# Side chains at a nanobody interface with a DUF5667 protein

The target is a DUF5667 domain-containing protein from Bacteroidota.

Target sequence: MKIKLILTSFFLFLTLEPMQAQEPLTIFMRPANTGNMEYDAFKNEAFDLYEFSVTVEKKALKTKILTNNELESIRYQKAAADSLLAQSEILLKKLDSISKNQPNAPVFLNTQQAIIVLNKAKSNFRIAVAVLEEMEEIEEF

Starting nanobody, numbered sequentially like the target: QVQLVESGGGLVQAGGSLRLSCAASGSDFSSDSFGWYRQAPGKQRELVAAIFVIVGTYYADSVKGRFTLSRDNAKNTVYLQMNSLKPEDTAVYYCNVGLNGEYWGQGTQVTVSS

Computed backbone of the complex, before any changes:
């Protein structure tokens, strides 16, 4: 009964810790601002979309429920991610032009991380919606 | 580190207007996204509107055309203008930075009487 669970918990996997602590909420941490306002805004907006996407994917996988409000916001934010990815081509081109004589490692690294998390956000949104569609098909069976 | 202070709530008759304010400190305001959420008793918190730096402004279908979200970078403040208020708009309204649910203010009560 509880005694065995307590021993298992104290064995470092033996409370709900193994079950609660196993999944990180985000796997990409938001980097610091560089002082370049245009690139900082781009990076911050990319991470805003990504962090939201982690939250809704986790809720969809765990509960199988998203509200209409959440679905509306997912649709908008997925389109926003596409728009930011399209802008990234322009930003990288500008950055490449600027950095020929002066390395801009923090701005460049932040921009690359932003692109990575935008693609991950799109994937997370897709998974969240797909989980709900799968459940609806099962229930209609 | 981030502090958000909501204000401007109150009691108003249906069809009336209110303007909510969210004063932000400890954030890099001009490069952050902000959202207004609301929560009525017994309901889940829902996103009402979000203002992004680059991609524009989102409104939930339930408030589209009635609510307007704006930001004043000089005052580090986000505003939610709420017009044509309905009893179903009654809720505690919360401002949020980054839309990730990590930093919330105390909220401001909006009550719309019929």

All structures and binding changes here are computed by a prediction model, not measured.

## The CDR1 and CDR2 loops

Is the predicted effect of the binder replacements p.Ser33Glu and p.Tyr58Leu on affinity positive, negative or null?

Strongly negative, so the starting design remains the current lead. In that design, Ser33 in CDR1 hydrogen-bonds to target Asp48, while Tyr58 in CDR2 hydrogen-bonds to target Glu72 and lies against Ser73 and Tyr76. The variant has no reliable pose. Glutamate may repel Asp48, and leucine lacks tyrosine's ring and hydroxyl, but either could be responsible.

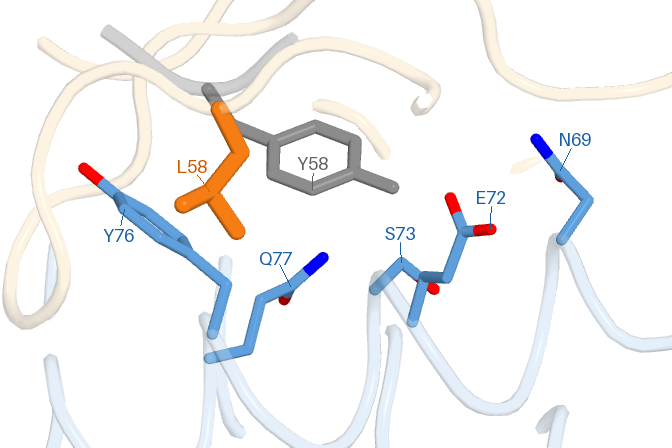
Close-up of p.Tyr58Leu laid onto the earlier pose, with the old side chain gray, the new one orange and target residues, including Glu72, Ser73 and Tyr76, blue. The close-ups each come from a single predicted structure, whose polar contacts are dashed; some don't hold up in repeat predictions, and the text doesn't count them.

How would p.Ser31Thr change the interaction with the target?

It is predicted to strengthen it, and this variant becomes the current lead. Ser31 in CDR1 only grazes target Asp40, Ala41 and Asn44. Threonine rests against Met37, Asp40 and Ala41 and makes hydrogen bonds to Asn44, including through backbone. Its extra methyl group probably improves the fit while keeping a hydroxyl available.

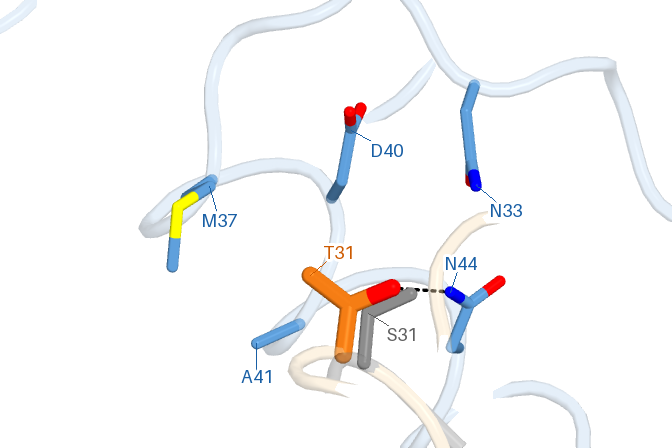
Close-up of p.Ser31Thr with target Met37, Asp40, Ala41 and Asn44.

Do p.Thr31Ile and p.Val55Ile together favour or disfavour binding?

They heavily disfavour predicted binding, and the current lead stands. No dependable pose emerges. Isoleucine cannot reproduce the hydroxyl chemistry of Thr31 beside target Asn44. In CDR2, Val55 touches target Ala80 and Leu84 and has backbone hydrogen bonds with Glu45 and Tyr76, an arrangement that a larger branched residue might disturb. This round cannot separate the two possibilities.

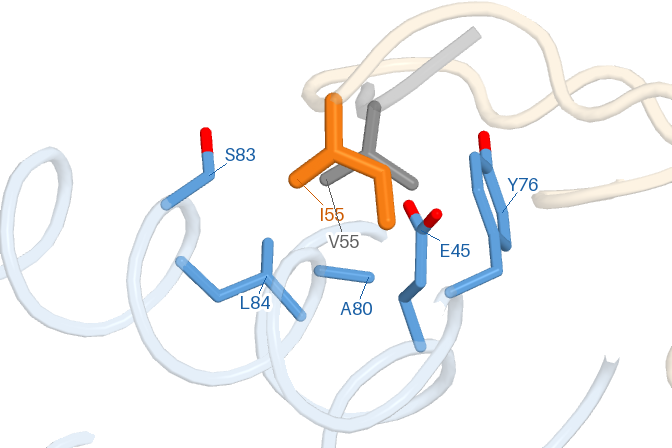
Close-up of p.Val55Ile with target Glu45, Tyr76, Ala80 and Leu84.

Imagine a binder that differs from the current lead only by p.Thr31Ser, p.Val55Leu and p.Tyr58Phe. How would its affinity compare?

Its predicted affinity is higher, and all three replacements carry forward. Ser31 keeps the bonds to target Asn44 but lets go of Met37, which binder Ser30 now touches. Leu55 retains target Ala80, Leu84 and the Glu45 backbone bond, though not the bond to Tyr76. Phe58 keeps only Tyr76, losing Glu72 and Ser73.

Elsewhere, binder Leu99 settles against target Asp48 and Gln77, and binder Phe52 leaves target Leu49. With gains and losses so mixed, no single replacement can yet take the credit.

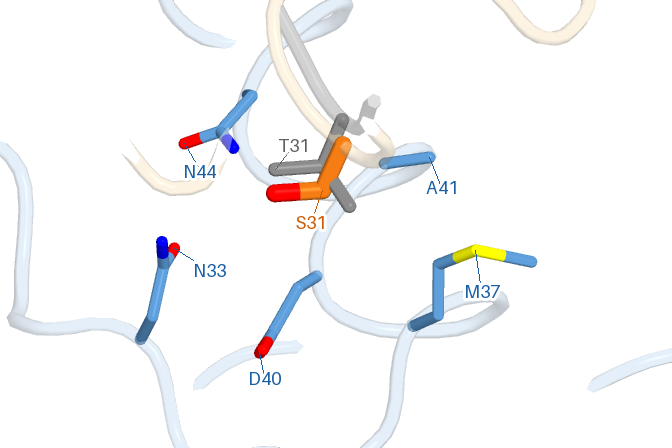
Close-up of p.Thr31Ser with target Met37, Asp40, Ala41 and Asn44.

## CDR3 and the neighbouring loops

Does a variant with p.Asp32Ser and p.Asn100Arg lose or gain affinity relative to the current lead?

It loses a great deal of predicted affinity and is set aside. Asp32 in CDR1 only brushes target Asn44, whereas Asn100 in CDR3 contacts target Glu51 and hydrogen-bonds to Thr55. Arginine might seem a natural partner for Glu51, yet the model finds no convincing pose. Arginine may be too long here, or Asp32 may help shape its loop.

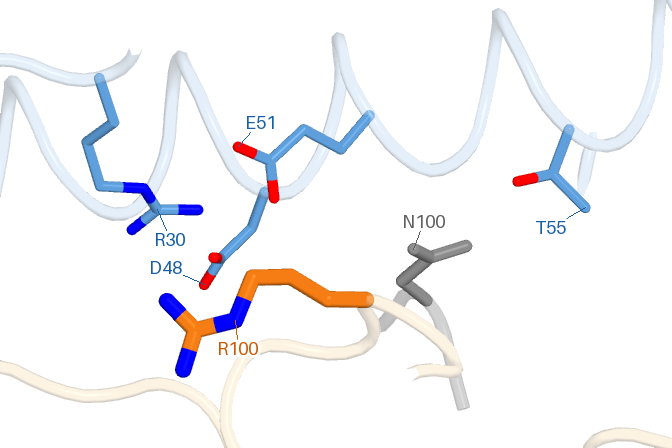
Close-up of p.Asn100Arg with target Asp48, Glu51 and Thr55.

Is the expected effect of p.Val53Phe with p.Gly98Lys positive, negative or null?

Markedly negative, leaving the current lead in place. In CDR2, Phe53 merely preserves valine's contact with target Ala41 and its backbone bond to Glu45. In CDR3, Gly98 just skims target Asp48, while Lys98 lies against target Arg30, another positive residue. Binder Asp28 loses its hydrogen bond to target Asn33, and binder Leu99 loses Asp48 and Gln77. Added bulk or charge may be displacing the loops.

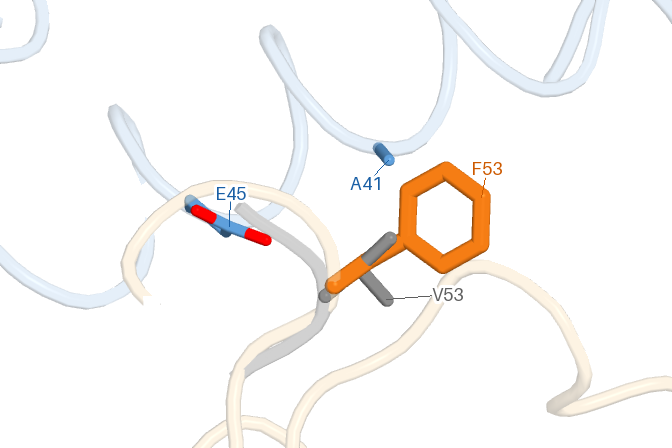
Close-up of p.Val53Phe with target Ala41 and Glu45.

## Residues facing the target's helices

How would p.Ser31Thr and p.Phe58Tyr change the interaction?

They are predicted to strengthen it, giving a new current lead with Thr31, Leu55 and Tyr58. Thr31 regains target Met37 as binder Ser30 gives it up, keeps the Asn44 bonds and adds a hydrogen bond to target Asn33. Tyr58 touches target Ser73 as well as Tyr76.

This design differs from the second round's only at position 55. Since it comes out ahead of that design by way of the fourth round, leucine appears to suit the site better than valine.

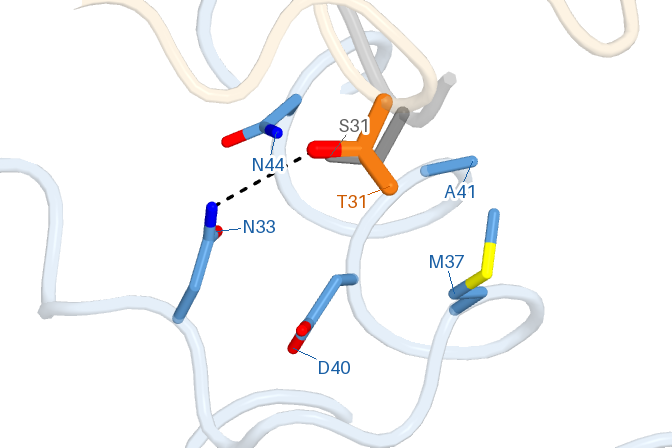
Close-up of p.Ser31Thr with target Asn33, Met37, Asp40, Ala41 and Asn44.

Does p.Phe52Gly favour or disfavour binding?

It strongly disfavours binding in the model and is not kept. Binder Phe52 in CDR2 lies against target Glu45 and Tyr76, whereas glycine hardly reaches Glu45. Binder Leu55 picks up contact with Glu45, but that does not compensate. Removing the ring probably leaves a gap, and glycine may also loosen the loop.

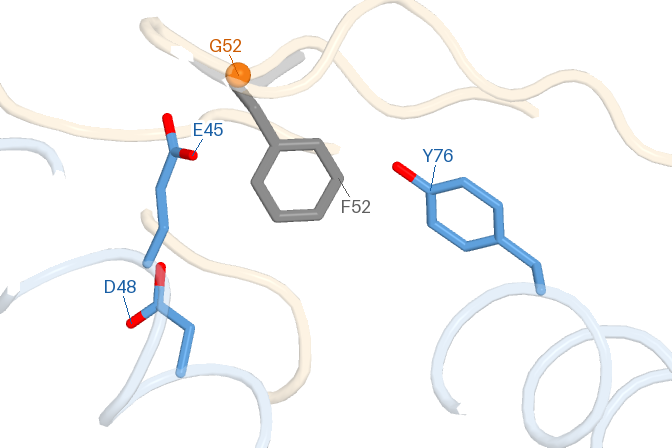
Close-up of p.Phe52Gly with target Glu45, Asp48 and Tyr76.

Suppose the current lead carries p.Ser30Phe and p.Asn100Glu. How would its affinity compare?

Predicted affinity is far lower, so neither replacement is adopted. Binder Ser30 scarcely meets target Met37, and Asn100 contacts target Glu51 and bonds to Thr55. The variant cannot be placed with confidence. Phenylalanine could crowd CDR1, and glutamate could repel Glu51. Both charges have now fared badly at position 100, though each came with another replacement.

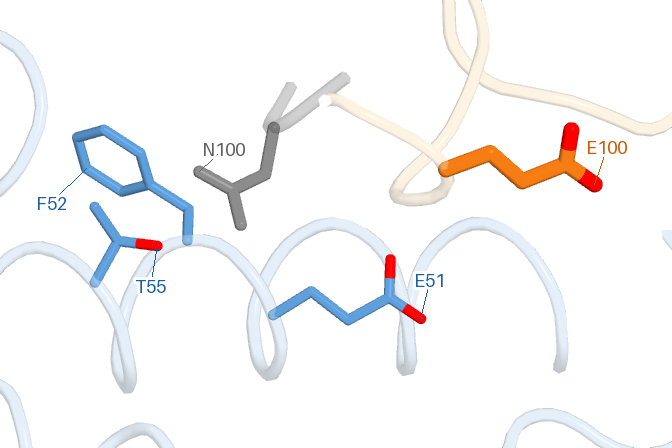
Close-up of p.Asn100Glu laid onto the earlier pose, with target Glu51, Phe52 and Thr55.

Does p.Thr31Ser on its own lose or gain affinity?

Neither: predicted affinity is about the same, and the current lead keeps Thr31. Serine retains target Asp40, Ala41 and the backbone bond to Asn44, while giving up Met37 and the other bonds to Asn33 and Asn44. Those extra contacts seem dispensable here, although threonine helps in the second round, when position 55 is valine.

This variant also differs from the fourth round's only by Tyr58, which suggests that tyrosine supplies most of the seventh round's gain.

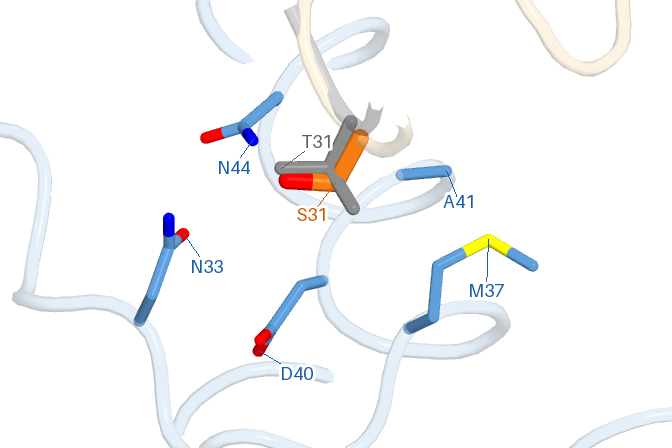
Close-up of p.Thr31Ser with target Asn33, Met37, Asp40, Ala41 and Asn44.

## The end of CDR3

Is the predicted effect of p.Tyr103Phe positive, negative or null?

Essentially null, and the current lead is unchanged. Neither tyrosine nor phenylalanine at this binder position makes a lasting contact with the target, so the hydroxyl probably has little to contribute.

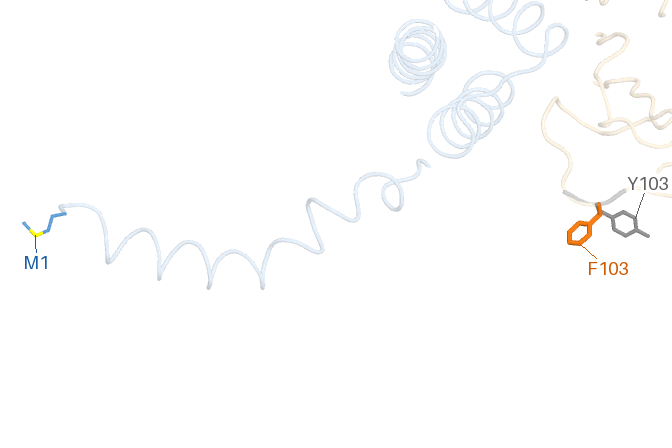
Close-up of p.Tyr103Phe with target Met1.

## CDR2 and its surroundings

How would p.Thr31Phe, p.Val53Lys and p.Ile54Gln change the interaction?

They are expected to weaken it severely and are discarded. In the current lead, Thr31 bonds to target Asn33 and Asn44. Val53 and Ile54 cover target Ala41 and make backbone bonds with Glu45, and Ile54 also reaches Phe42. The variant yields no trustworthy pose. Plausibly, a large ring fits poorly at position 31 and polar side chains suit the Ala41 and Phe42 patch badly, but the effects are entangled.

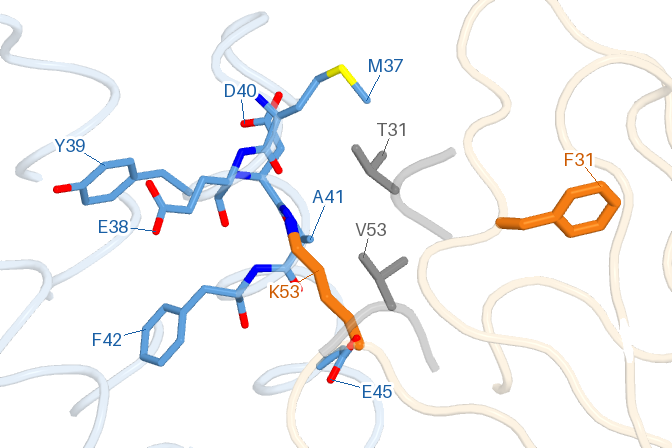
Close-up of p.Thr31Phe and p.Val53Lys laid onto the earlier pose, with target Met37, Asp40, Ala41, Phe42 and Glu45.

Do p.Thr31Val, p.Phe52Trp and p.Leu55Tyr favour or disfavour binding?

They sharply disfavour predicted binding, so the current lead stays. Again the pose is unresolved. Valine resembles threonine in shape but has no hydroxyl to offer target Asn33 or Asn44. Tryptophan enlarges the ring against target Glu45 and Tyr76, and tyrosine adds bulk where leucine meets Ala80 and Leu84. Lost hydrogen bonding, crowding or both could be at work.

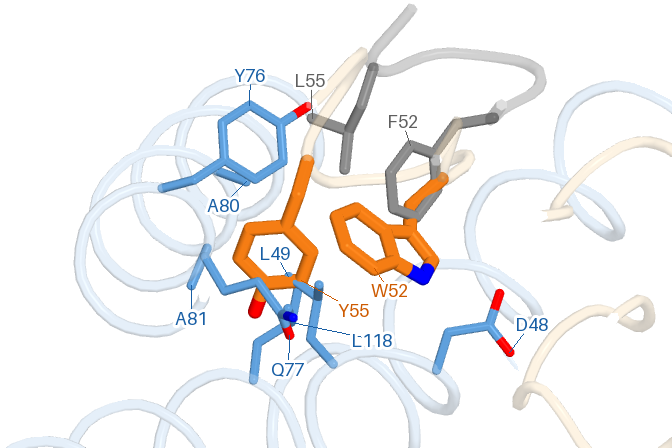
Close-up of p.Leu55Tyr and p.Phe52Trp laid onto the earlier pose, with target Leu49, Tyr76, Gln77 and Ala80.

Picture the current lead with only p.Tyr58Val. How would its affinity compare?

It is predicted to be much lower, and Tyr58 is retained. Tyrosine lies against target Ser73 and Tyr76, whereas the valine variant has no credible pose. Valine is probably too short to cover this surface. Since phenylalanine is tolerated in the fourth round, the aromatic ring appears to matter more than the hydroxyl.

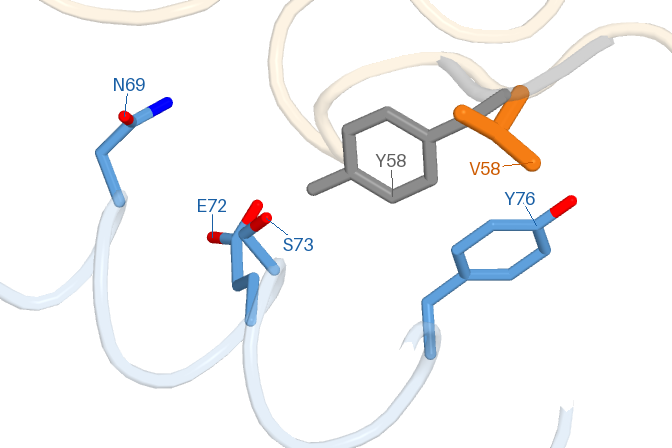
Close-up of p.Tyr58Val laid onto the earlier pose, with target Glu72, Ser73 and Tyr76.

Does a variant with p.Ser30His, p.Leu55Phe and p.Leu99Ile lose or gain affinity?

It loses substantially in the prediction and does not replace the current lead. His30 makes fuller contact with target Met37 than serine does. Phe55 keeps target Ala80 and the Glu45 backbone bond, trading Leu84 for Tyr76, Ala79 and Ser83. Binder Phe52 gains target Leu49 and Gln77, and binder Thr57 gains a backbone bond with Tyr76.

However, Ile99 loses leucine's hold on target Asp48 and Gln77, binder Thr31 loses its bond to Asn33, and binder Asn100 leaves Glu51. The new contacts may come at the expense of CDR3's fit.

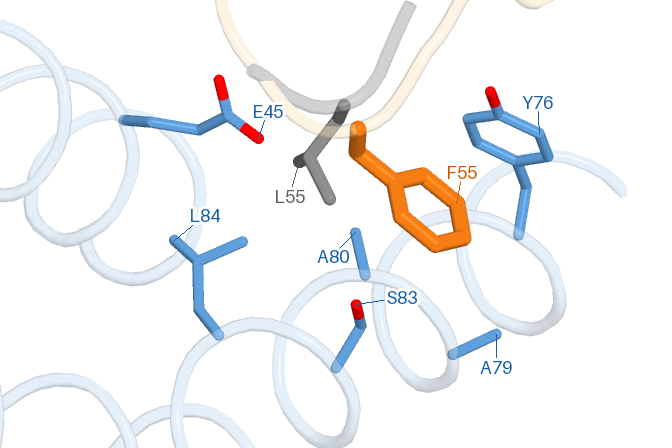
Close-up of p.Leu55Phe with target Tyr76, Ala79, Ala80, Ser83 and Leu84.

Is the modelled effect of p.Phe52Tyr with p.Ile54Tyr positive, negative or null?

Strongly negative, and neither is carried forward. Tyr52 meets target Glu45 and Tyr76 just as phenylalanine does. Tyr54 keeps isoleucine's contacts with target Ala41, Phe42 and Glu45 and extends to Leu84 and Gln87. Yet hydrogen bonds vanish between binder Thr31 and target Asn33, binder Leu55 and target Glu45, and binder Asn100 and target Thr55. The larger side chains may shift the whole binder out of position.

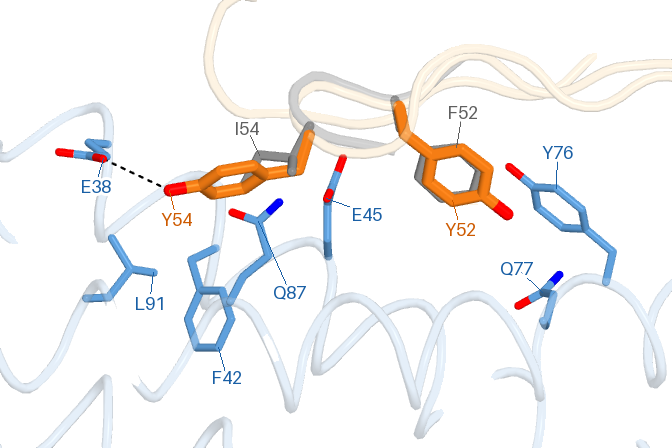
Close-up of p.Ile54Tyr and p.Phe52Tyr with target Phe42, Glu45, Tyr76 and Gln87.

How would p.Tyr58Arg change the interaction?

It is predicted to weaken it greatly, so tyrosine stays. Arginine gives up target Ser73 and Tyr76 and forms a salt bridge with Glu45, but with the binder in a different pose. That bridge is therefore no addition to the existing interface. As with valine, losing the aromatic ring probably removes support for the original arrangement.

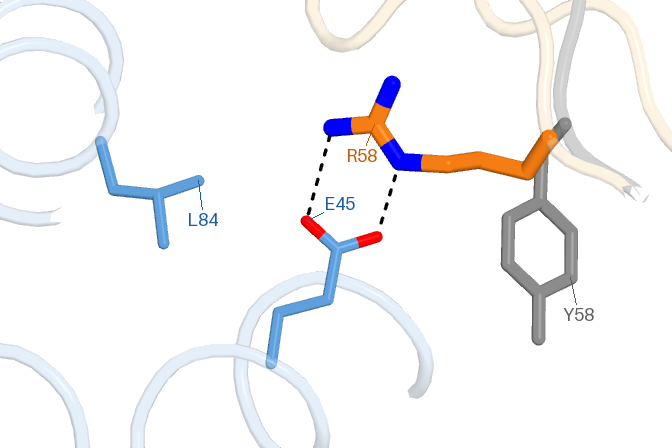
Close-up of p.Tyr58Arg with target Glu45 and Leu84, the old binder laid onto the new pose.

## What this target wants from a binder

The best design overall is the seventh round's, which differs from the start by p.Ser31Thr and p.Val55Leu. Its predicted binding is far better than the starting design's, and its interface is modelled with confidence.

Final sequence: QVQLVESGGGLVQAGGSLRLSCAASGSDFSTDSFGWYRQAPGKQRELVAAIFVILGTYYADSVKGRFTLSRDNAKNTVYLQMNSLKPEDTAVYYCNVGLNGEYWGQGTQVTVSS

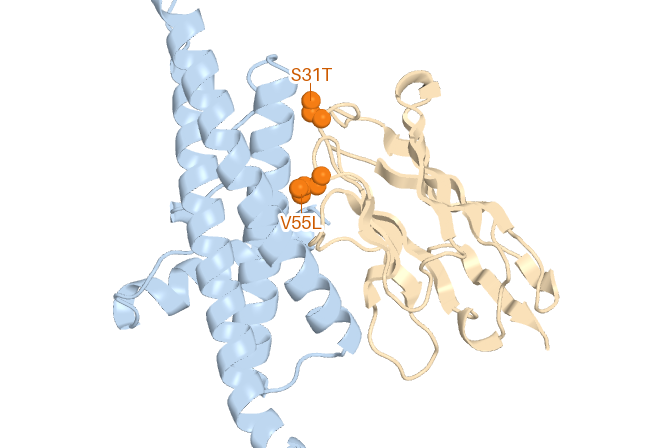
The whole final complex, with the target pale blue, the binder pale orange and side chains that differ from the start as orange spheres.

The predictions favour a closely fitted, hydrophobic CDR2. Binder Phe52 supplies a ring against target Glu45 and Tyr76, and position 58 needs an aromatic residue against Tyr76, preferably tyrosine. Aliphatic Val53, Ile54 and Leu55 cover target Ala41, Phe42, Ala80 and Leu84 while making backbone hydrogen bonds with Glu45.

In CDR1, they favour a small hydroxyl-bearing residue at position 31, threonine or serine, beside target Asn44. The best design also keeps binder Asp28 and Ser33 bonded to target Asn33 and Asp48. In CDR3, Leu99 meets target Asp48 and Gln77, and neutral Asn100 bonds to Thr55. Binder framework residues Gln44, Glu46, Leu47 and Asp61 contact target Lys59, Asn69 and Glu72, but are untested.

The predictions argue most directly against removing the ring at position 52 or 58. Variants with a nonpolar residue at 31, aromatics at 53 to 55, or new charges at 33, 53, 98 or 100 also fare badly, though always with several replacements at once. Despite the target's acidic surface, no variant adding a positive charge improves predicted binding.